Designing an antibody against the bacterial UPF0237 protein ASJ35_04115

This site poses a problem of mixed chemistry. Its strands carry hydrophobic side chains among charged and polar ones, with helices alongside, so a binder must cover greasy surface without leaving polar groups unpartnered.

The target is UPF0237 protein ASJ35_04115, or possibly one domain of it: MEAVITVVGNDKVGILAQVCTACAEANVNVEEVTQRILRGTFAMIMLVDVSSCSMDFTAFAEKMKQKGDELGVDVRCTRQEIYDAMHRI

The starting design is an antibody Fv: VH: EVQLVESGGGLVQPGGSLRLSCAASGFTFSVAEMHWVRQAPGKGLEWVASILILFGLTSYADSVKGRFTISADTSKNTAYLQMNSLRAEDTAVYYCARMKQVIIGGSPNNHFDYWGQGTLVTVSS VL: DIQMTQSPSSLSASVGDRVTITCRASQSIGNNLAWYQQKPGSAPSLLIYSASTRASGVPSRFSGSRSGTDFTLTISSLQPEDFATYYCQQTDDSMRTTFGQGTKVEIK

Predicted starting complex, target first:
């Protein structure tokens, strides 16, 4: 079971490391990472495997949102099937 | 196994239109960065267009801007290149390619890790 | 746009020769440089990324290096299968990537 984590906000040192650490703490494997700096805005896309996650997905998604609040960036976690349906390009 | 398969090439008159397809499989298409690269007969590689699918962000080479449109349909795992107002200098083999990012020493690094086999577009009267 | 100046445009060499191909970027691109090999009738294939990292399955006779904005692909002992065209590519601006014009390596 895969999910997409998006991180959007001001470019700050260590965002990737902290988000990956939060994933590891929840036993979530990070499969792919893409990051960009777009006119000073940091954007990161992570494909993660939540099949062995230590908590249910809703709790994990909320934990990731709270991690974003601590970092001052917008972190969202959406299941892959739902995320694809929301983005029709 | 990652596969990229181009289709839609053919013979077209100047001023005509053609739509190329790049059918993708073996990876999560919705988070991919996809590119079109062309090669005129006997010439080098020329980048044409790119799309970062998740955000819908596109870029175009100056030589095609305003005439070509890159798009993606995640329900079909397919990228497209709509080519309008075609000119003789657009004659080329068109490849689609996936841009892969790896992190090396904390820094992102990008490269094309997979290419399709190409589709030939000939613009001739 | 970032321009990549590749040299030479062609060279002739014998099996066993050491071959050196260079690219110069028009501005700093860090290590955001890839090398591709293309044989006639085929799509390009990745040789080197991040200036010096060999892609999986690429023989150790291929190496890449960087000095500032100058990049070098070296083939330490040319083999028959290495007669091909080689391209450098900058990916510092990944959404507007650019290629060098290519270097054709021909049998002498």
């Amino acid at each position: 079971m895969e999910a997409v984590i998006t991180v959007v906000g001001n470019d700050k040192v260590g965002i990737l490391a902290q988000v990956c650490t939060a994933c590891a703490e929840a036993n979530v494997n990070v499969e792919e990472v893409t990051q960009r700096i777009l006119r000073g805005t940091f954007a990161m896309i992570m494909l993660v495997d939540v099949s062995s996650c230590s908590m249910d997905f809703t709790a994990f998604a909320e934990k990731m949102k709270q991690k974003g609040d601590e970092l001052g960036v917008d972190v969202r976690c959406t299941r892959q099937e739902i995320y694809d349906a929301m983005h029709r390009i | 196994e990652v596969q990229l398969v181009e289709s839609g090439g053919g013979l077209v008159q100047p001023g005509g239109s053609l739509r190329l397809s790049c059918a993708a499989s073996g990876f999560t298409f919705s988070v991919a960065e996809m590119h079109w690269v062309r090669q005129a007969p006997g010439k080098g590689l020329e980048w044409v267009a790119s799309i970062l699918i998740l955000f819908g962000l596109t870029s175009y080479a100056d030589s095609v801007k305003g005439r070509f449109t890159i798009s993606a349909d995640t329900s079909k795992n397919t990228a497209y290149l709509q080519m309008n107002s075609l000119r003789a200098e657009d004659t080329a083999v068109y490849y689609c390619a996936r841009m892969k990012q790896v992190i090396i020493g904390g820094s992102p690094n990008n490269h094309f890790d997979y290419w399709g086999q190409g589709t030939l577009v000939t613009v001739s009267s | 746009d970032i321009q990549m100046t590749q040299s030479p445009s062609s060279l002739s060499a014998s099996v066993g020769d050491r071959v050196t191909i260079t690219c110069r970027a028009s501005q700093s691109i860090g290590n955001n440089l890839a090398w591709y090999q293309q044989k006639p009738g085929s799509a390009p294939s990745l040789l080197i990324y991040s200036a010096s990292t060999r892609a999986s399955g690429v023989p150790s006779r291929f190496s890449g290096s960087r000095s500032g904005t100058d990049f070098t692909l070296t083939i330490s002992s040319l083999q028959p299968e290495d007669f091909a065209t080689y391209y450098c590519q900058q990916t510092d601006d990944s959404m507007r990537t650019t290629f060098g014009q290519g270097t054709k390596v021909e049998i002498k």

Residues are numbered sequentially along each chain, and each step edits the parent sequence, meaning the best design so far. Every structure and outcome here comes from computer prediction, with nothing measured at the bench.

Step 1. Problem: What does heavy-chain S30N/L57D, spanning CDR-H1 and CDR-H2, do? Solution: It gives a far better predicted binder, which becomes the parent sequence. Heavy-chain N30 keeps serine's hydrogen bond to target Q80 but drops the one to D84. Heavy-chain D57 packs on target L38, as leucine does, and adds a salt bridge with R39. Nearby, heavy-chain L52 gains contact with target I45, and heavy-chain F55 with target T6 and V8. The charge pair plausibly helps, but neither edit is tested alone.

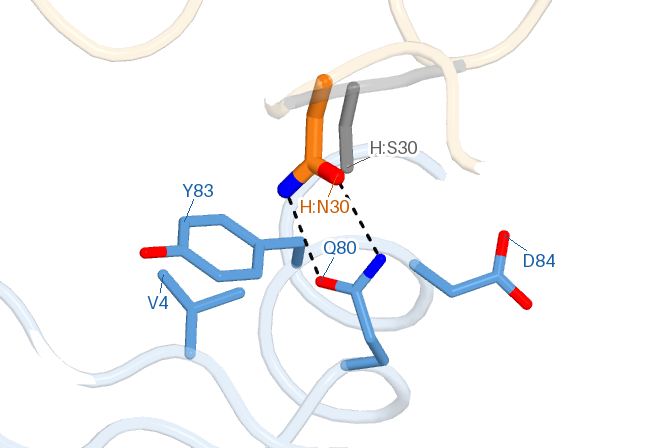
Heavy-chain S30N, with the old side chain gray, the new one orange, and target V4, Q80, Y83 and D84 blue. These views use one predicted model apiece and draw its polar contacts as dashes; the description keeps to bonds found in a majority of the models.

Step 2. Problem: How does heavy-chain L52Y, in CDR-H2, fare? Solution: Predicted binding is reduced, and the edit is dropped. Leucine rests on target L38 and I45, whereas tyrosine lies against R36. Heavy-chain L54 loses target Y83, heavy-chain F55 loses target V8, and the salt bridge to target R39 breaks, suggesting that the ring displaces the loop.

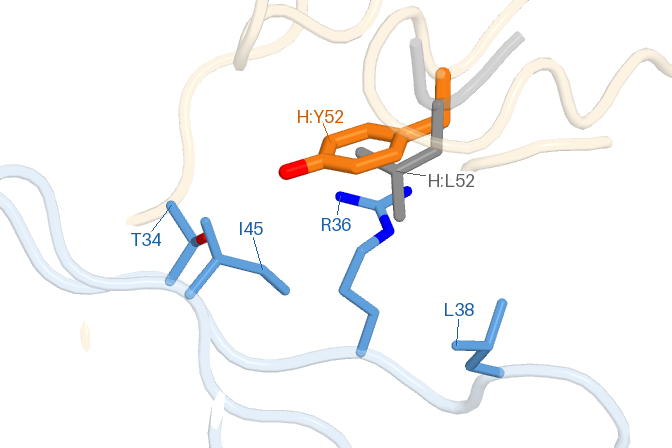
Heavy-chain L52Y with target T34, R36, L38 and I45.

Step 3. Problem: What follows from enlarging a CDR-H2 ring with heavy-chain F55W? Solution: The variant is a poorer predicted binder and is set aside. Phenylalanine covers target T6, V8, L38, A43 and I45, and tryptophan keeps all but V8. The larger indole may sit awkwardly on this largely nonpolar patch.

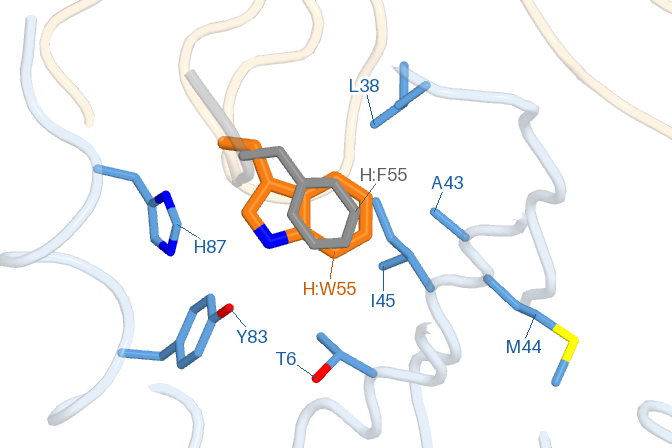
Heavy-chain F55W with target T6, L38, A43, M44, I45, Y83 and H87.

Step 4. Problem: What about heavy-chain L52F, a ring without the hydroxyl? Solution: Predicted binding is reduced, so leucine stays. Phenylalanine keeps target I45 but trades L38 for R36. The contacts with target Y83 and V8 disappear again, along with the hydrogen bond from heavy-chain T74 to target H87. Ring bulk therefore seems a likelier problem than the hydroxyl.

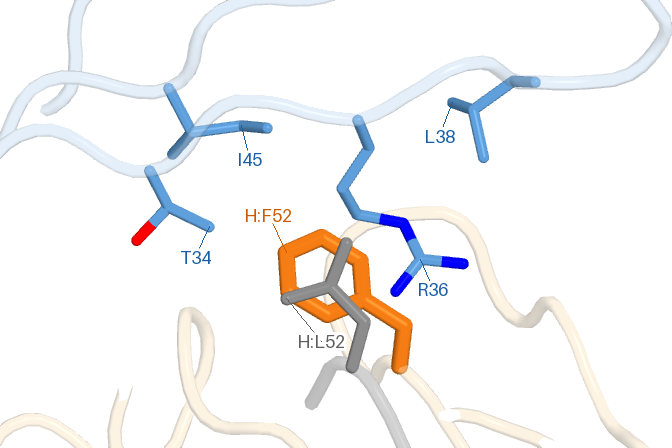
Heavy-chain L52F with target T34, R36, L38 and I45.

Step 5. Problem: How does CDR-H1 respond to heavy-chain T28L? Solution: This is a far poorer predicted binder, and it is discarded. Threonine packs against target L47, but with leucine the complex cannot be modelled reliably. A small, partly polar residue may suit this spot, though no new contacts are available to check that idea.

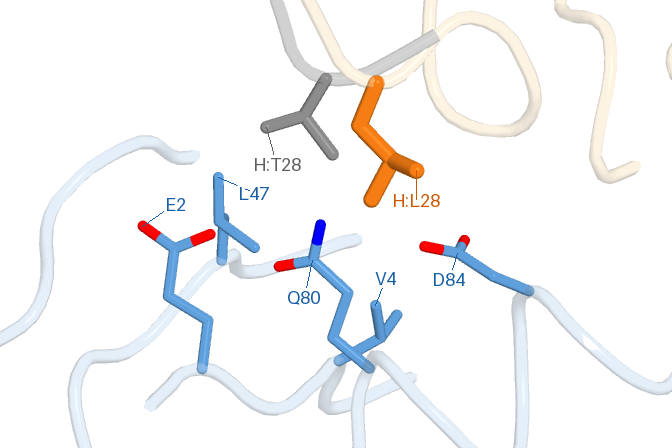
Heavy-chain T28L with target E2, V4, L47, Q80 and D84.

Step 6. Problem: What happens when heavy-chain Q101N shortens a CDR-H3 side chain? Solution: Predicted binding is sharply reduced, and the parent sequence stands. Glutamine lies on target T34 and hydrogen-bonds to the backbone of Q35. Asparagine yields no dependable binding arrangement, perhaps because its amide falls short.

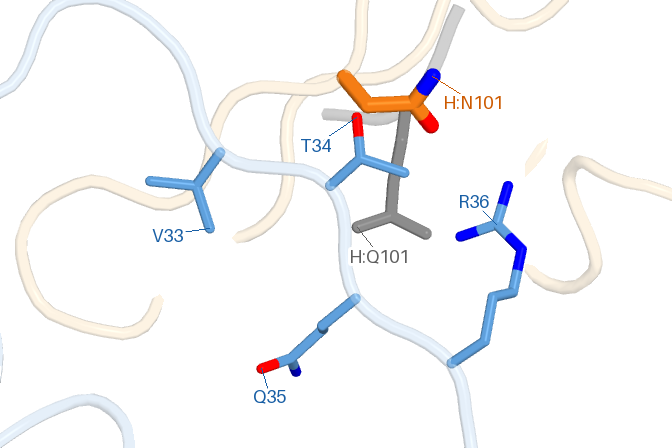
Heavy-chain Q101N with target V33, T34, Q35 and R36.

Step 7. Problem: And if heavy-chain Q101A removes the amide? Solution: The result is a far poorer predicted binder, also dropped. Its placement on the target is uncertain. A methyl group cannot make glutamine's hydrogen bond to target Q35 and offers little surface to T34.

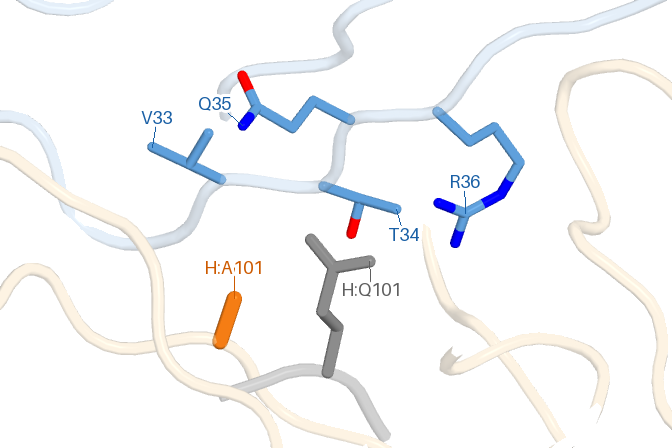
Heavy-chain Q101A with target V33, T34, Q35 and R36.

Step 8. Problem: What does light-chain S94T do in CDR-L3? Solution: Predicted binding is improved, and the edit joins the parent sequence. Serine hydrogen-bonds to target R36, while threonine only grazes it. The contacts do not explain the gain.

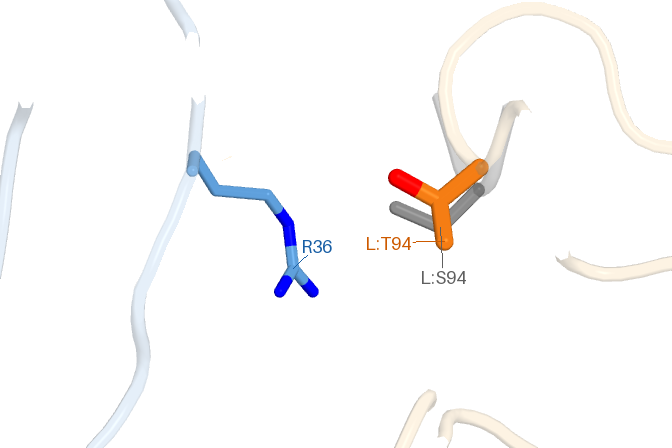
Light-chain S94T with target R36.

Step 9. Problem: How does a small hydroxyl side chain perform in heavy-chain Q101S? Solution: It makes a poorer predicted binder, so glutamine remains. Serine gives up target T34 and Q35 and bonds to the backbone of V33. Heavy-chain I103 also gains target V33, while heavy-chain L52 loses target L38. The substitute bond may compensate in part, which could explain a milder loss than with alanine or asparagine.

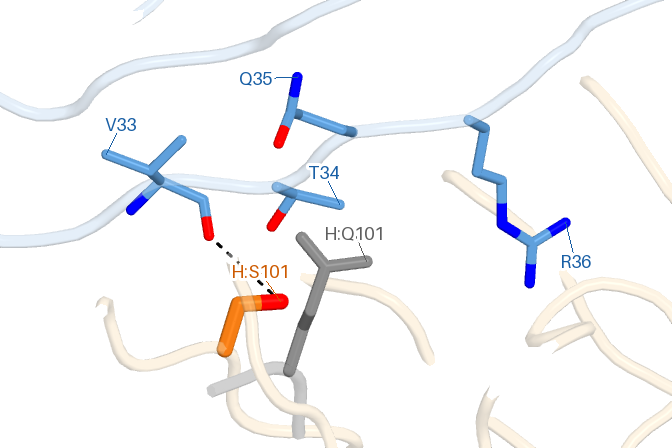
Heavy-chain Q101S with target V33, T34, Q35 and R36.

Step 10. Problem: What does a hydrophobic side chain bring in heavy-chain Q101L? Solution: Predicted binding is greatly reduced, and the edit is rejected. No trustworthy complex emerges. Leucine approaches glutamine in size but cannot bond to the backbone of target Q35, so this position appears to need both reach and polarity.

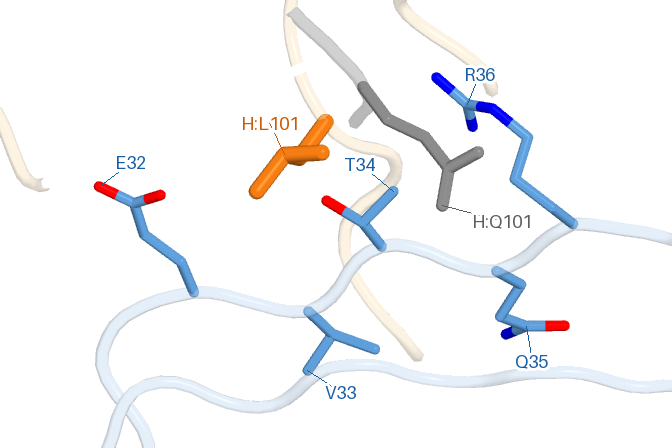
Heavy-chain Q101L laid onto the parent sequence's pose, with target E32, V33, T34, Q35 and R36.

Step 11. Problem: What comes of pairing heavy-chain L52F with light-chain T94F? Solution: Together they give a far poorer predicted binder, and neither is kept. Heavy-chain F52 retains target L38 and I45 and adds T34, while light-chain F94 packs on target R36, which threonine merely brushes. However, heavy-chain F55 loses target T6, and heavy-chain T74 and S75 lose target H87. Step 4 makes the heavy-chain edit suspect, but the light-chain edit's share is unknown.

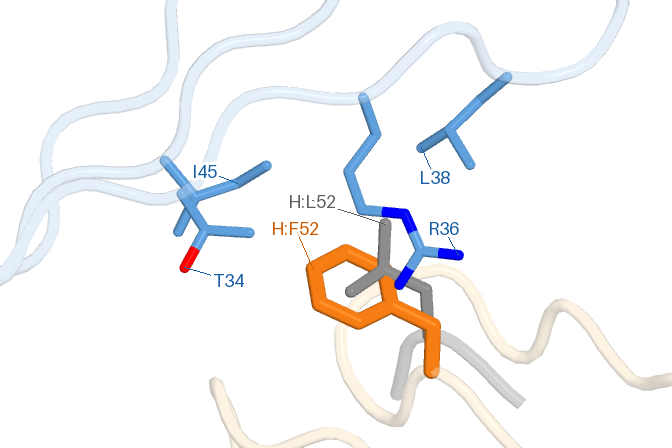
Heavy-chain L52F with target T34, R36, L38 and I45.

Step 12. Problem: What is the effect of adding a CDR-L3 charge with light-chain T91D? Solution: It gives a better predicted binder, the new parent sequence. Threonine has no consistent partner, whereas aspartate forms a salt bridge with target R36. Light-chain D92 gains a backbone hydrogen bond to that arginine, and light-chain D93 packs on target I37 and bonds to it backbone to backbone. Heavy-chain N110 loses its bond to target R36, and heavy-chain L52 loses target L38. The charge pair probably helps settle CDR-L3 against the strand, outweighing those losses.

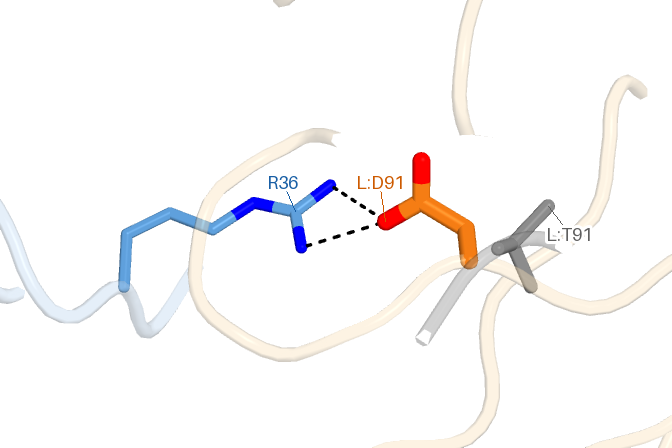
Light-chain T91D with target R36.

Step 13. Problem: What does removing a ring through heavy-chain F55L do? Solution: Predicted binding is essentially unchanged, and the parent sequence stays. Leucine keeps target I45 but relinquishes T6, V8, L38 and A43. Broad coverage thus seems dispensable here, and the loss of V8 alone is unlikely to explain tryptophan's result.

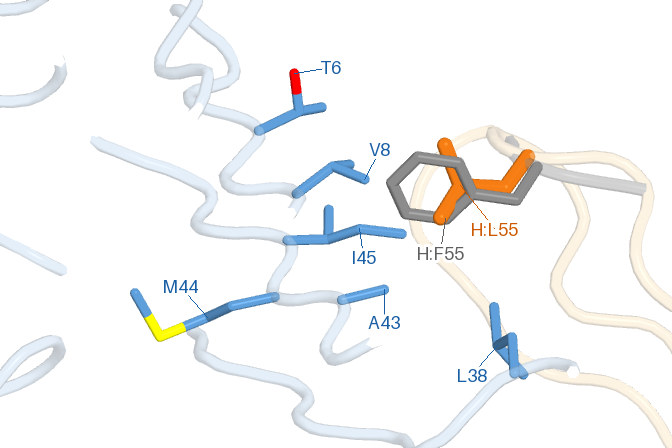
Heavy-chain F55L with target T6, V8, L38, A43, M44 and I45.

Step 14. Problem: How does neutralizing a CDR-L3 charge with light-chain D92N turn out? Solution: Predicted binding is about the same, so aspartate is retained. The backbone hydrogen bond to target R36 persists, and heavy-chain L52 now touches that arginine. A bond made through the backbone plausibly has little need of the side chain's charge.

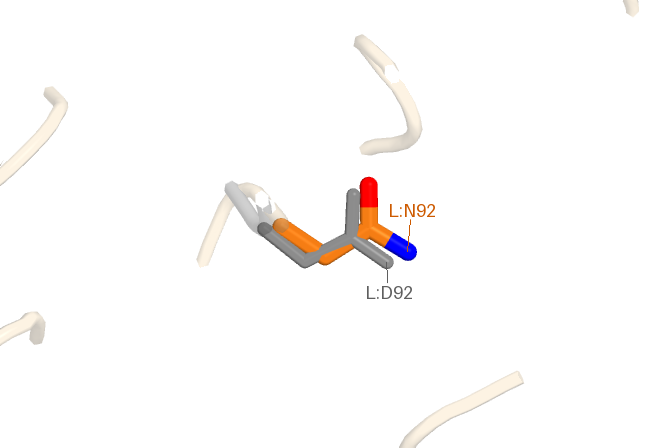
Light-chain D92N, with no target residue near enough to be drawn.

Step 15. Problem: What does an added hydroxyl do in heavy-chain F55Y? Solution: It leaves predicted binding roughly unchanged and is not adopted. Tyrosine preserves phenylalanine's packing and hydrogen-bonds to the backbone of target M44. Heavy-chain L52 gains packing on target R36, and heavy-chain T74 on target H87. The new bond may only repay the cost of taking the hydroxyl out of water.

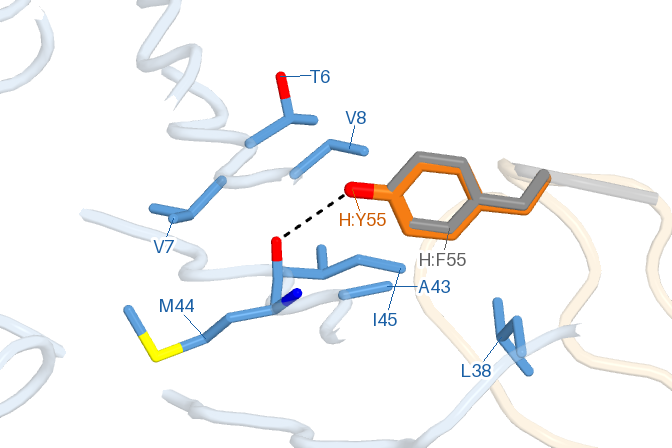
Heavy-chain F55Y with target T6, V7, V8, L38, A43, M44 and I45.

Step 16. Problem: How does CDR-H3 take the bulkier heavy-chain I103W? Solution: Predicted binding is much the same, and isoleucine stays. Both residues pack on target L16 and V33. Tryptophan also reaches target Q35, and heavy-chain V31 gains target L47. There seems to be room here, but no reward for filling it.

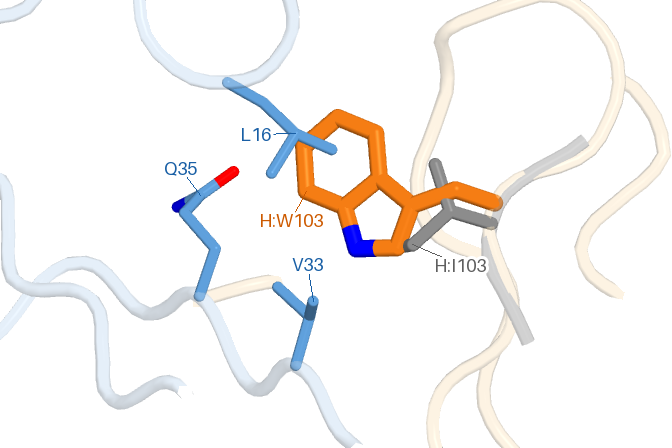
Heavy-chain I103W with target L16, V33 and Q35.

The best design carries heavy-chain S30N/L57D and light-chain T91D/S94T. It is a far better predicted binder than the starting design, with a confidently modelled interface.

Its sequence is: VH: EVQLVESGGGLVQPGGSLRLSCAASGFTFNVAEMHWVRQAPGKGLEWVASILILFGDTSYADSVKGRFTISADTSKNTAYLQMNSLRAEDTAVYYCARMKQVIIGGSPNNHFDYWGQGTLVTVSS VL: DIQMTQSPSSLSASVGDRVTITCRASQSIGNNLAWYQQKPGSAPSLLIYSASTRASGVPSRFSGSRSGTDFTLTISSLQPEDFATYYCQQDDDTMRTTFGQGTKVEIK

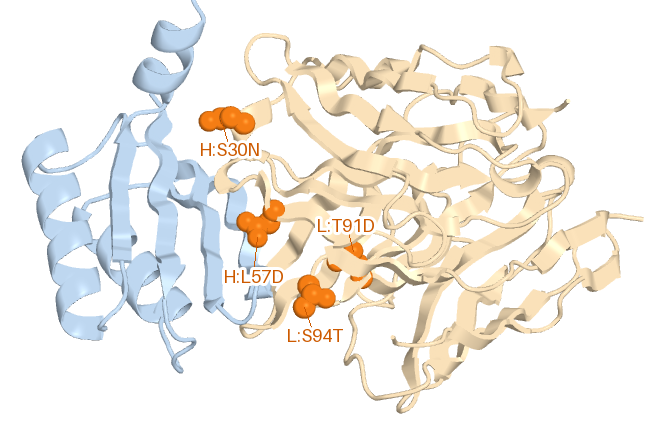
The whole final complex, with the target pale blue, the binder pale orange, and side chains that differ from the start as orange spheres.

The predictions favor acidic partners for the target's arginines: light-chain D91 and heavy-chain E33 for target R36, and probably heavy-chain D57 for target R39. They favor glutamine at heavy-chain 101, reaching the backbone of target Q35, and threonine over leucine at heavy-chain 28, beside target L47. Threonine is also preferred to serine at light-chain 94, for unclear reasons.

The hydrophobic surface around target I45 is best served by leucine at heavy-chain 52, with phenylalanine, tyrosine or leucine at 55. Heavy-chain 103 accepts isoleucine or tryptophan against target L16 and V33. The predictions argue against rings at heavy-chain 52, tryptophan at 55, and shorter or nonpolar replacements at 101.